The target is the ribosomal silencing factor RsfS from an unclassified member of Candidatus Omnitrophota.

Target sequence: MTSRNKAILIASAARAKKAEGVVVLDMRKVCNFTDFFVISSAASDRKIRTIADAIEDALSKKGLGLKKKEGYREASWVLIDSGNVIAHVFSDDARQFYALERLWSKAAKLKIPRKKK

Starting binder sequence: GFKFDFELEEDLELIIEFFEKVVKGGILSEIKYRWFENVYEEVKKESGDEELSKRFDELFKEGTEIYKKRQ

Co-folded model of the target and the binder:
């Protein structure tokens, strides 16, 4: 599976759990440690953990492993490292505070395909 | 490496502001420390602003101490 298709898989899993503001950043031209970021947020700890679980489950169902998961218990900034794609699930406050998208504003945004029908 | 323009004070300030938030406001995890370390190495190669460079040196030292205490 390509890193681009993995990023779309992760973004789709987040959307399926009603994650807010799902964004895919193409990191390939701006860094050398990963290919894509998938960034999303939610208003409650429970929903943040549900989104994180859905991402992990989607990867597992494709036979893809995680390298590491961080911040899950605190549910403020959950980081899911799948190697060539890193998913970020924030609380609303943490997304605004850390402003990760501002830091990486030079990264192109990938359009996330939507299902017709 | 990172593709920031370190000769522009605005890009360096954004990097420092971000890592100040990470170091002082949250848990400095293995992944975030690796990012910090990579960015720090690039800033050392590229920085021309002595005041911002000194701020970053101090911040990196603080972040390294916090990370090592967790190991």
């Amino acid at each position: 599976m390509t890193s681009r298709n993995k990023a779309i898989l992760i973004a789709s899993a987040a959307r399926a759990k009603k994650a807010e503001g799902v964004v895919v950043l193409d990191m390939r031209k701006v860094c050398n440690f990963t290919d894509f970021f998938v960034i999303s947020s939610a208003a409650s700890d429970r929903k943040i953990r549900t989104i994180a679980d859905a991402i992990e489950d989607a990867l597992s169902k494709k036979g893809l492993g995680l390298k590491k998961k961080e911040g899950y218990r605190e549910a403020s900034w959950v980081l899911i490292d799948s190697g060539n794609v890193i998913a970020h699930v924030f609380s609303d406050d943490a997304r605004q505070f850390y402003a990760l998208e501002r830091l990486w504003s030079k990264a192109a945004k990938l359009k996330i395909p939507r299902k017709k029908k | 490496g990172f593709k920031f323009d370190f000769e522009l004070e605005e890009d360096l300030e954004l990097i420092i502001e971000f890592f100040e938030k990470v170091v002082k406001g949250g848990i400095l995890s293995e992944i975030k420390y690796r990012w910090f370390e990579n960015v720090y190495e690039e800033v050392k190669k590229e920085s021309g602003d002595e005041e911002l460079s000194k701020r970053f040196d101090e911040l990196f030292k603080e972040g390294t101490e916090i990370y090592k205490k967790r190991q």

All structures and binding effects described here are computed, and none has been measured.

What does D11Y+K21M+V22I+S29R do to the starting binder? It is predicted to diminish binding. The mutant cannot be placed reliably, so its contacts are unknown. In the starting design, D11 forms a salt bridge with target K106, K21 hydrogen-bonds to the backbone of target F97, V22 rests against target Y98, and S29 hydrogen-bonds to target E70. Giving up several polar anchors at once may be the cost.

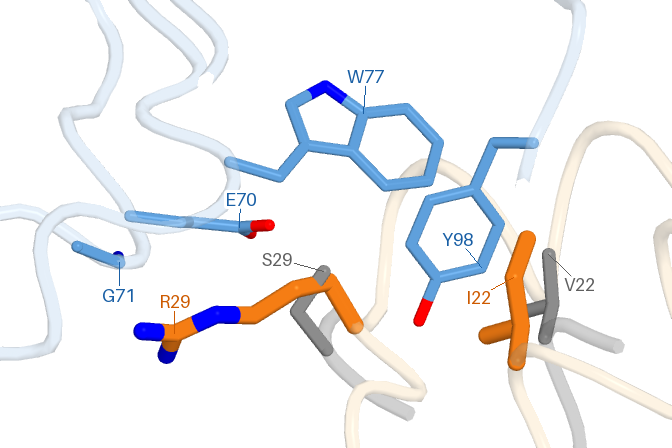
S29R and V22I, overlaid on the earlier pose near target E70, W77 and Y98, with old side chains gray, new ones orange and target residues blue. Each close-up shows one of several predicted models, with close polar atoms joined by dashes; the text counts only contacts that most of the models share.

How does F2V+K3M+E17I+G26A fare? The calculation disfavors it, again without settling on a pose. Valine is much smaller than F2, which lies against target C31, F33 and W104, and isoleucine cannot keep E17's salt bridge to target R102. Either could matter. The starting sequence remains the working design.

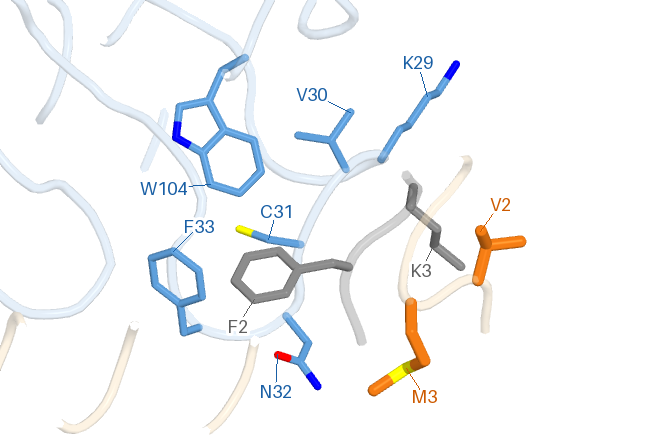
K3M and F2V, overlaid on the earlier pose near target V30, C31, F33 and W104.

What happens with D11W+I27R? The predicted effect is positive, and this mutant becomes the working design. W11 trades the salt bridge to target K106 for contact with target L103 and W104, plus a hydrogen bond to the L103 backbone. I27 had no stable partner, whereas R27 hydrogen-bonds to target S76 and Y98. A large ring on a hydrophobic patch and a long polar side chain plausibly both help, despite contacts lost at binder F2 and K3.

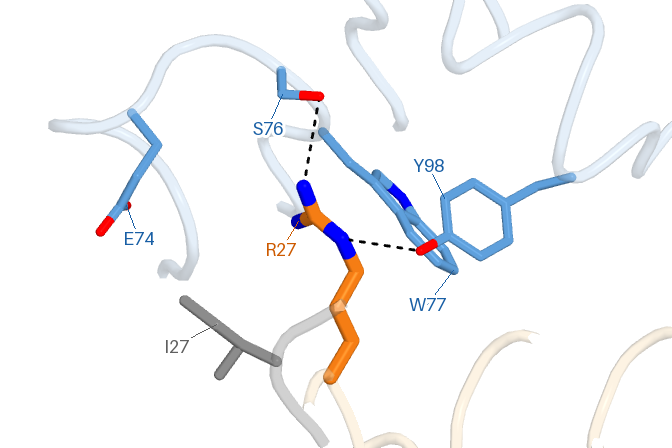
I27R with target E74, S76, W77 and Y98.

Where does L8Y+I15D+F18Y+N38V stand? It scores far below the working design and has no dependable pose. Binder I15 touches target L103, and F18 sits among target W77, Y98, L100 and L103. Bringing a charge and a hydroxyl into this largely nonpolar area may be costly, since polar groups need partners when they leave water.

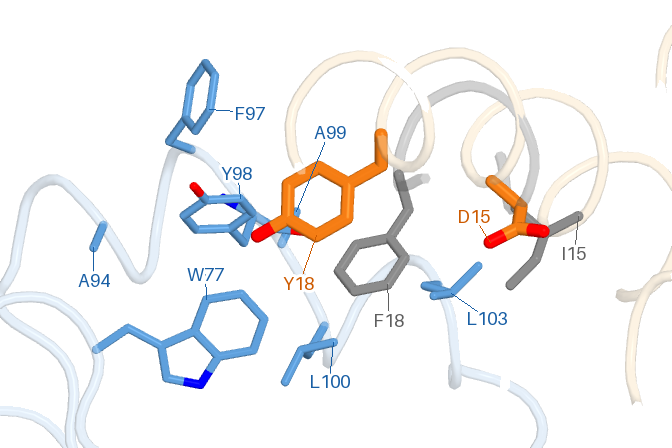
F18Y and I15D, overlaid on the earlier pose near target W77, Y98, L100 and L103.

What comes of E7Q+K21Q+V22L+R27N? Binding is predicted to diminish. Q7 loses the salt bridge to target K106, Q21 loses the hydrogen bond to target F97, and N27 bonds to target Y98 but no longer to S76. L22 keeps valine's partners, target W77 and Y98, so the three neutral amides are the likelier cause.

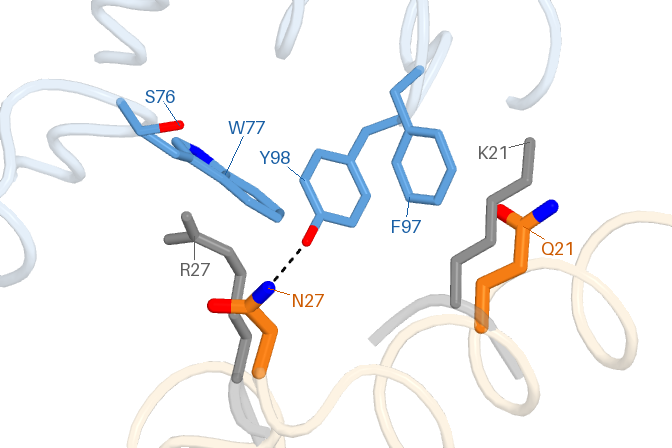
R27N and K21Q with target S76, W77, F97 and Y98.

What is the effect of F2Y+K3N+I31T+K32L? It is predicted to boost binding, and all four mutations enter the working design. Positions 2 and 3 had lost their hold. Now Y2 lies against target C31, N32 and W104, while N3 hydrogen-bonds to the backbone of target K29 and V30. T31 keeps isoleucine's contact with target L79 and adds hydrogen bonds to target E70 and D81, acidic groups well suited to a hydroxyl.

L32 gives up a salt bridge to target E70 but covers target W77 and L79, and binder R27 shifts to the backbone of target E70 and W77. No single mutation can be given the credit.

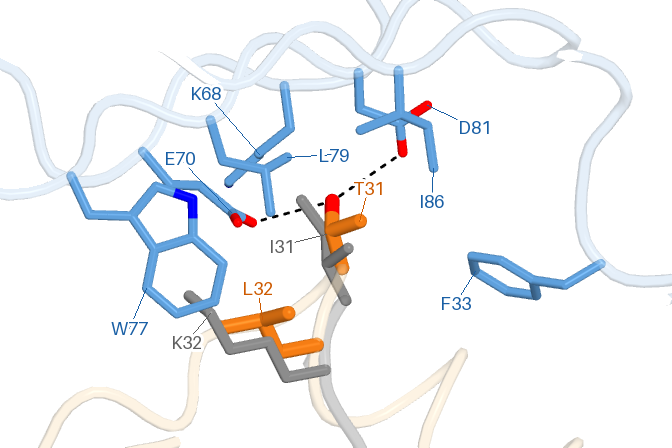
I31T and K32L with target E70, W77, L79 and D81.

How does L14Y+N38Q compare? The calculation disfavors the pair. Y14 makes fuller contact with target R102, but Q38, one carbon longer than asparagine, loses the hydrogen bond to target N32. Binder N3 also loses its backbone bonds, suggesting a looser grip on the target's K29–F33 loop.

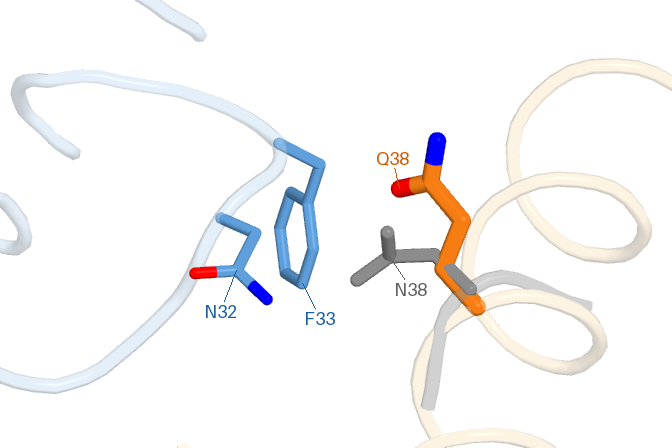
N38Q with target N32 and F33.

What does G1Y+E7P+R27Y+E30M bring? The predicted effect is strongly negative. Y27 keeps the bond to the target W77 backbone but loses target E70, and uncharged M30 cannot keep the salt bridge to target K68. Positions 1 and 7 make little contact before or after, so the loss of these two charged residues seems the likelier explanation.

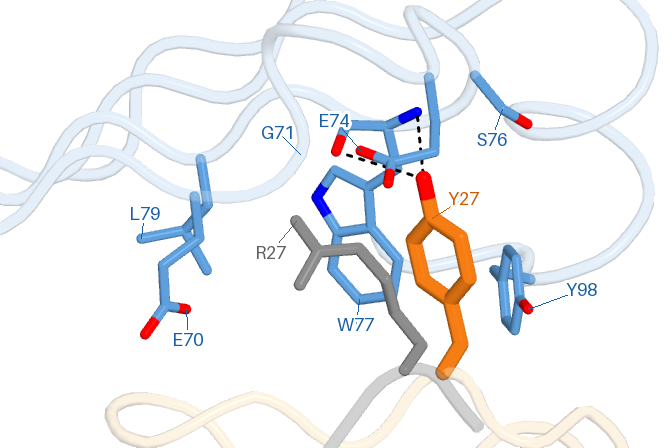
R27Y with target E70, W77 and Y98.

What about I15A+R27I+T31I+W35M? This mutant is heavily disfavored by the calculation. A15 only grazes target L103, and I27 cannot make arginine's hydrogen bonds. I31 leaves target E70 and D81 without threonine's bonds, while M35 still meets target F33, F37 and W104 but not L100. Lost hydrogen bonds and a smaller hydrophobic anchor could both contribute.

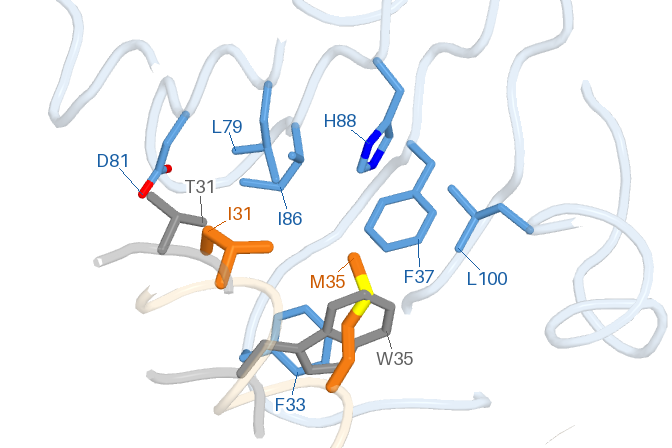
T31I and W35M with target F33, F37, D81 and L100.

How is G1Q+N3L+V22I+N38G rated? It scores below the working design. I22 keeps valine's contacts, but L3 detaches from target K29 and V30, and G38 has no side chain to bond to target N32 or cover F33. The two asparagines probably help hold this target loop.

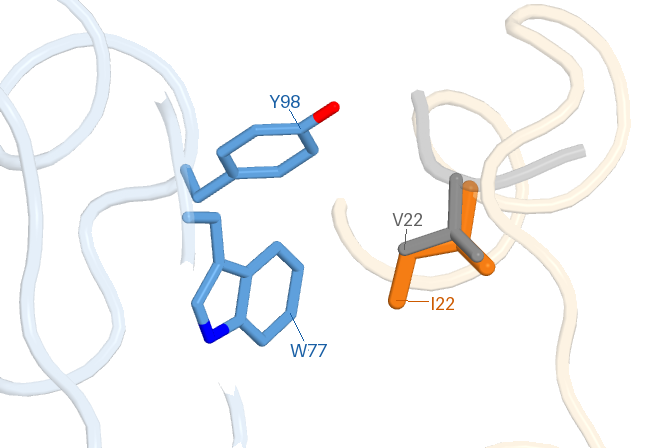
V22I with target W77 and Y98.

What follows from Y2N+E7L? The pair is predicted to diminish binding. N2 keeps none of tyrosine's contacts with target C31, N32 and W104, and binder N3 loses its backbone bonds too. L7 merely brushes target K106. The ring may be what holds the binder's N-terminus in place.

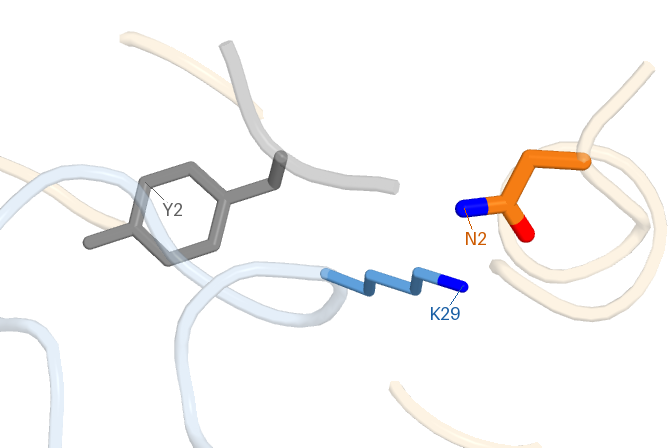
Y2N near target K29, with the old binder overlaid on the new pose.

What does I15A+V39T do? The calculation favors it, and it becomes the working design. A15 nearly loses contact with target L103, while neighboring binder L14 settles against target R102 and L103. Position 39 has no stable target contact either way. The smaller alanine may let the helix sit more snugly, but the contacts do not fully explain the result. I15A also appeared in a heavily disfavored mutant, so a group's outcome need not apply to each member.

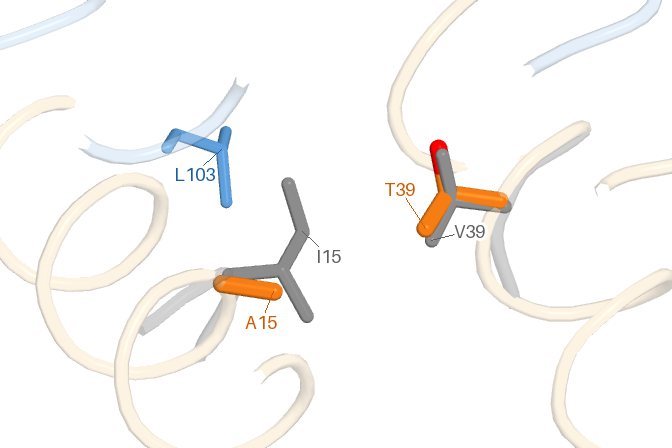
I15A and V39T with target L103.

How does W11Y+R27S turn out? It is predicted to diminish binding sharply. Y11 still touches target L103 and W104 but lacks tryptophan's hydrogen bond to the L103 backbone. S27 bonds to target Y98 instead of the E70 and W77 backbone. With arginine gone, binder E30 also lies close to target E70, and their like charges may repel.

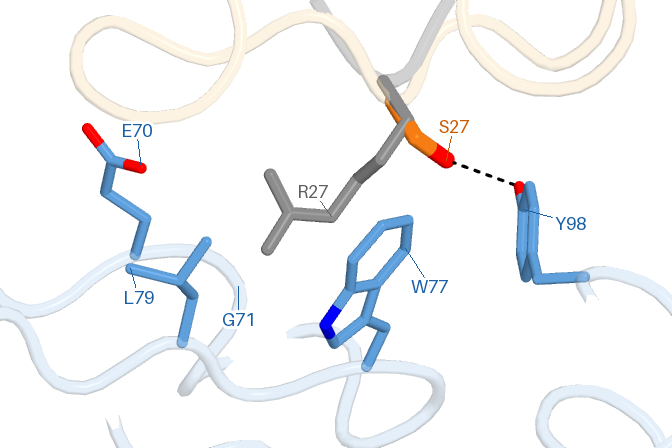
R27S with target E70, W77 and Y98.

Where does Y2Q+F6Y+L14M+E30Q land? It scores far below the working design. Q2 loses tyrosine's contacts, Y6 finds no stable partner, and M14 keeps target R102 but not L103. Q30 replaces the salt bridge to target K68 with a hydrogen bond and loses the backbone bond to target E70. Several weakened anchors probably add up.

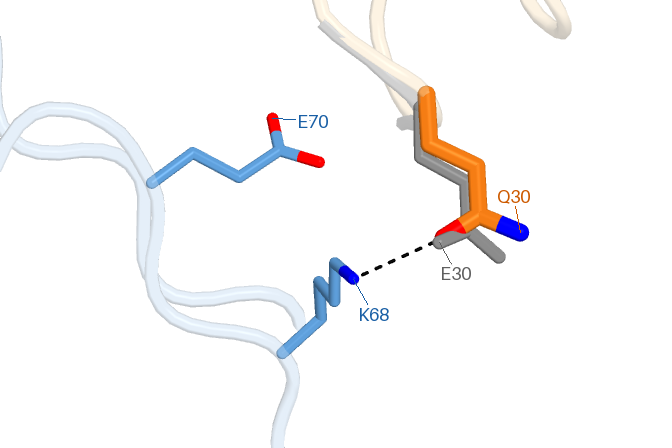
E30Q with target K68 and E70.

What is predicted for K21Y+R27H? The effect is strongly negative, and the pose is too uncertain to read. Both mutations put rings in place of long, flexible, positive side chains that donate hydrogen bonds to the target backbone, K21 at F97 and R27 at E70 and W77. The rings may be unable to match that reach.

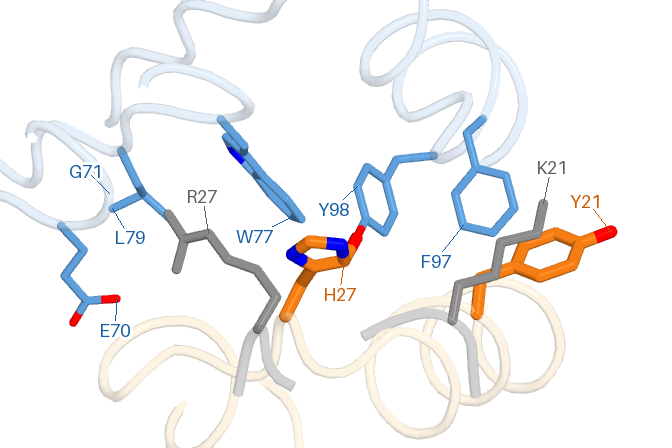
R27H and K21Y with target E70, W77, F97 and Y98.

How does G1L+K21D perform? It is disfavored by the calculation. L1, like glycine, only skims the target. D21 still touches target F97 and Y98, but a carboxylate cannot donate lysine's hydrogen bond to the F97 backbone, a plausible reason for the drop.

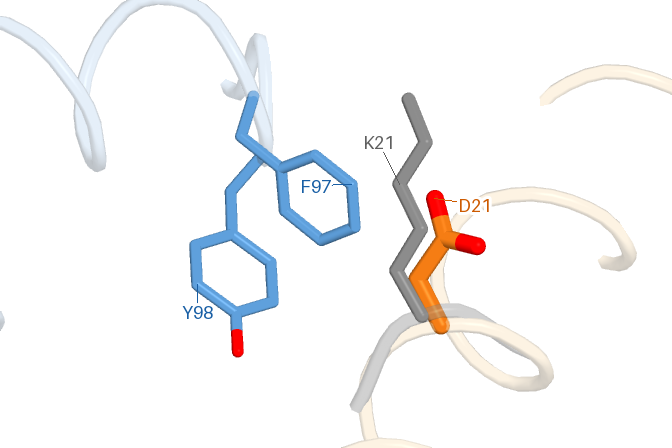
K21D with target F97 and Y98.

What results from Y2Q+L14A? A large loss of binding is predicted. Q2 retains only a faint contact with target N32, and A14 loses target R102 and hardly reaches L103. Binder R27 and E30 also lose hydrogen bonds to target E70, so removing hydrophobic bulk at two sites may unsettle the wider interface.

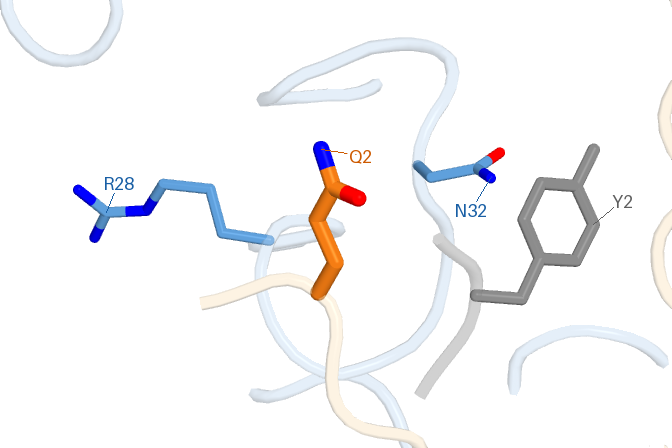
Y2Q near target R28 and N32, with the old binder overlaid on the new pose.

How does Y2I+A15I measure up? The predicted effect is negative. I2 touches target C31 but not N32 or W104, so hydrophobicity alone does not seem to replace the ring. I15 regains target L103 while binder L14 loses target R102, consistent with positions 14 and 15 competing for a close fit.

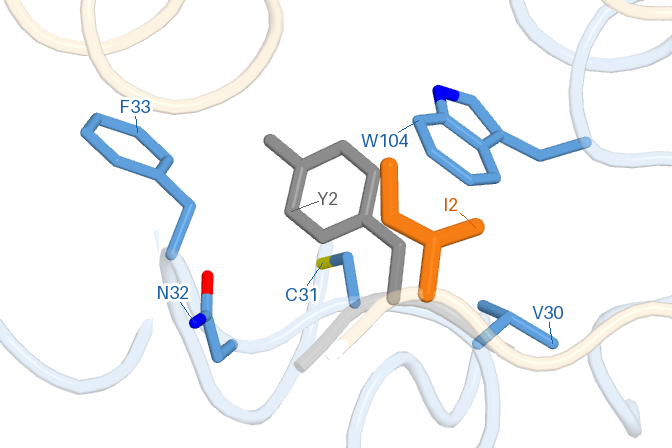
Y2I with target C31, N32 and W104.

What does Y2L+F18R+E30D+N38Y change? The mutant scores far below the working design. L2 has no stable contact, and the shorter D30 loses the salt bridge to target K68. Y38 spreads over target C31, N32 and F33 but drops the hydrogen bond to N32. R18 bonds to the backbone of target F97 and Y98 yet leaves W77, L100 and L103, probably a poor trade for phenylalanine's hydrophobic contacts.

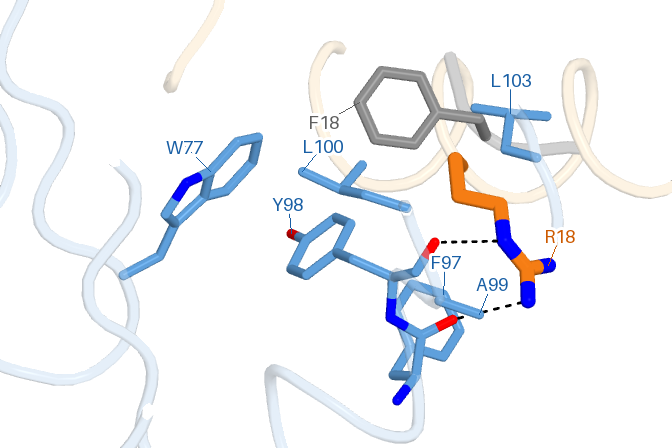
F18R with target W77, F97, Y98, L100 and L103.

The best design overall carries F2Y+K3N+D11W+I15A+I27R+I31T+K32L+V39T. It scores far above the starting binder, and its interface is predicted with confidence.

Final binder sequence: GYNFDFELEEWLELAIEFFEKVVKGGRLSETLYRWFENTYEEVKKESGDEELSKRFDELFKEGTEIYKKRQ

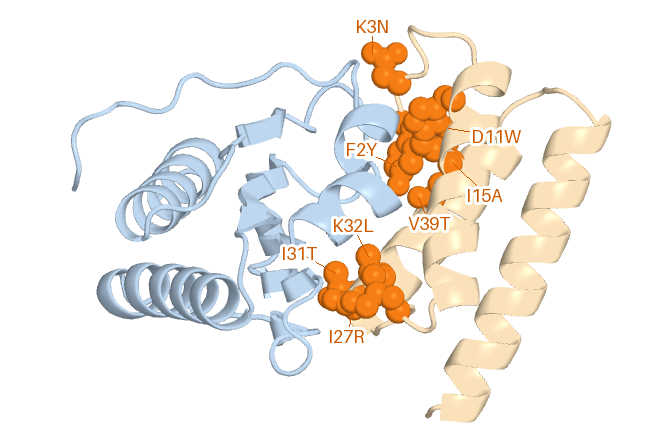
The final complex, with the target pale blue, the binder pale orange and side chains that differ from the start as orange spheres.

What does this target want from a binder? The mutations came in groups, so preferences at single positions are inferences. The predictions favor large nonpolar side chains over the target's hydrophobic surface: binder W11, L14 and F18 around target L103, binder V22 and L32 at target W77, and binder W35 against target F33, F37, L100 and W104. Beside these, a small alanine at binder position 15 appears to fit well. Along the target's K29–F33 loop, they favor tyrosine at binder position 2 and asparagines at 3 and 38.

The favored polar residues have the reach and chemistry for specific partners. Binder K21 and R27 donate hydrogen bonds to the target backbone, binder E17 and E30 pair with target R102 and K68, and binder S29 and T31 offer hydroxyls to target E70, with T31 also reaching D81. The predictions argue against removing the ring at binder position 2, shrinking 11, 14 or 35, adding polarity at 18, and shortening or neutralizing the charged side chains at 21, 27 and 30.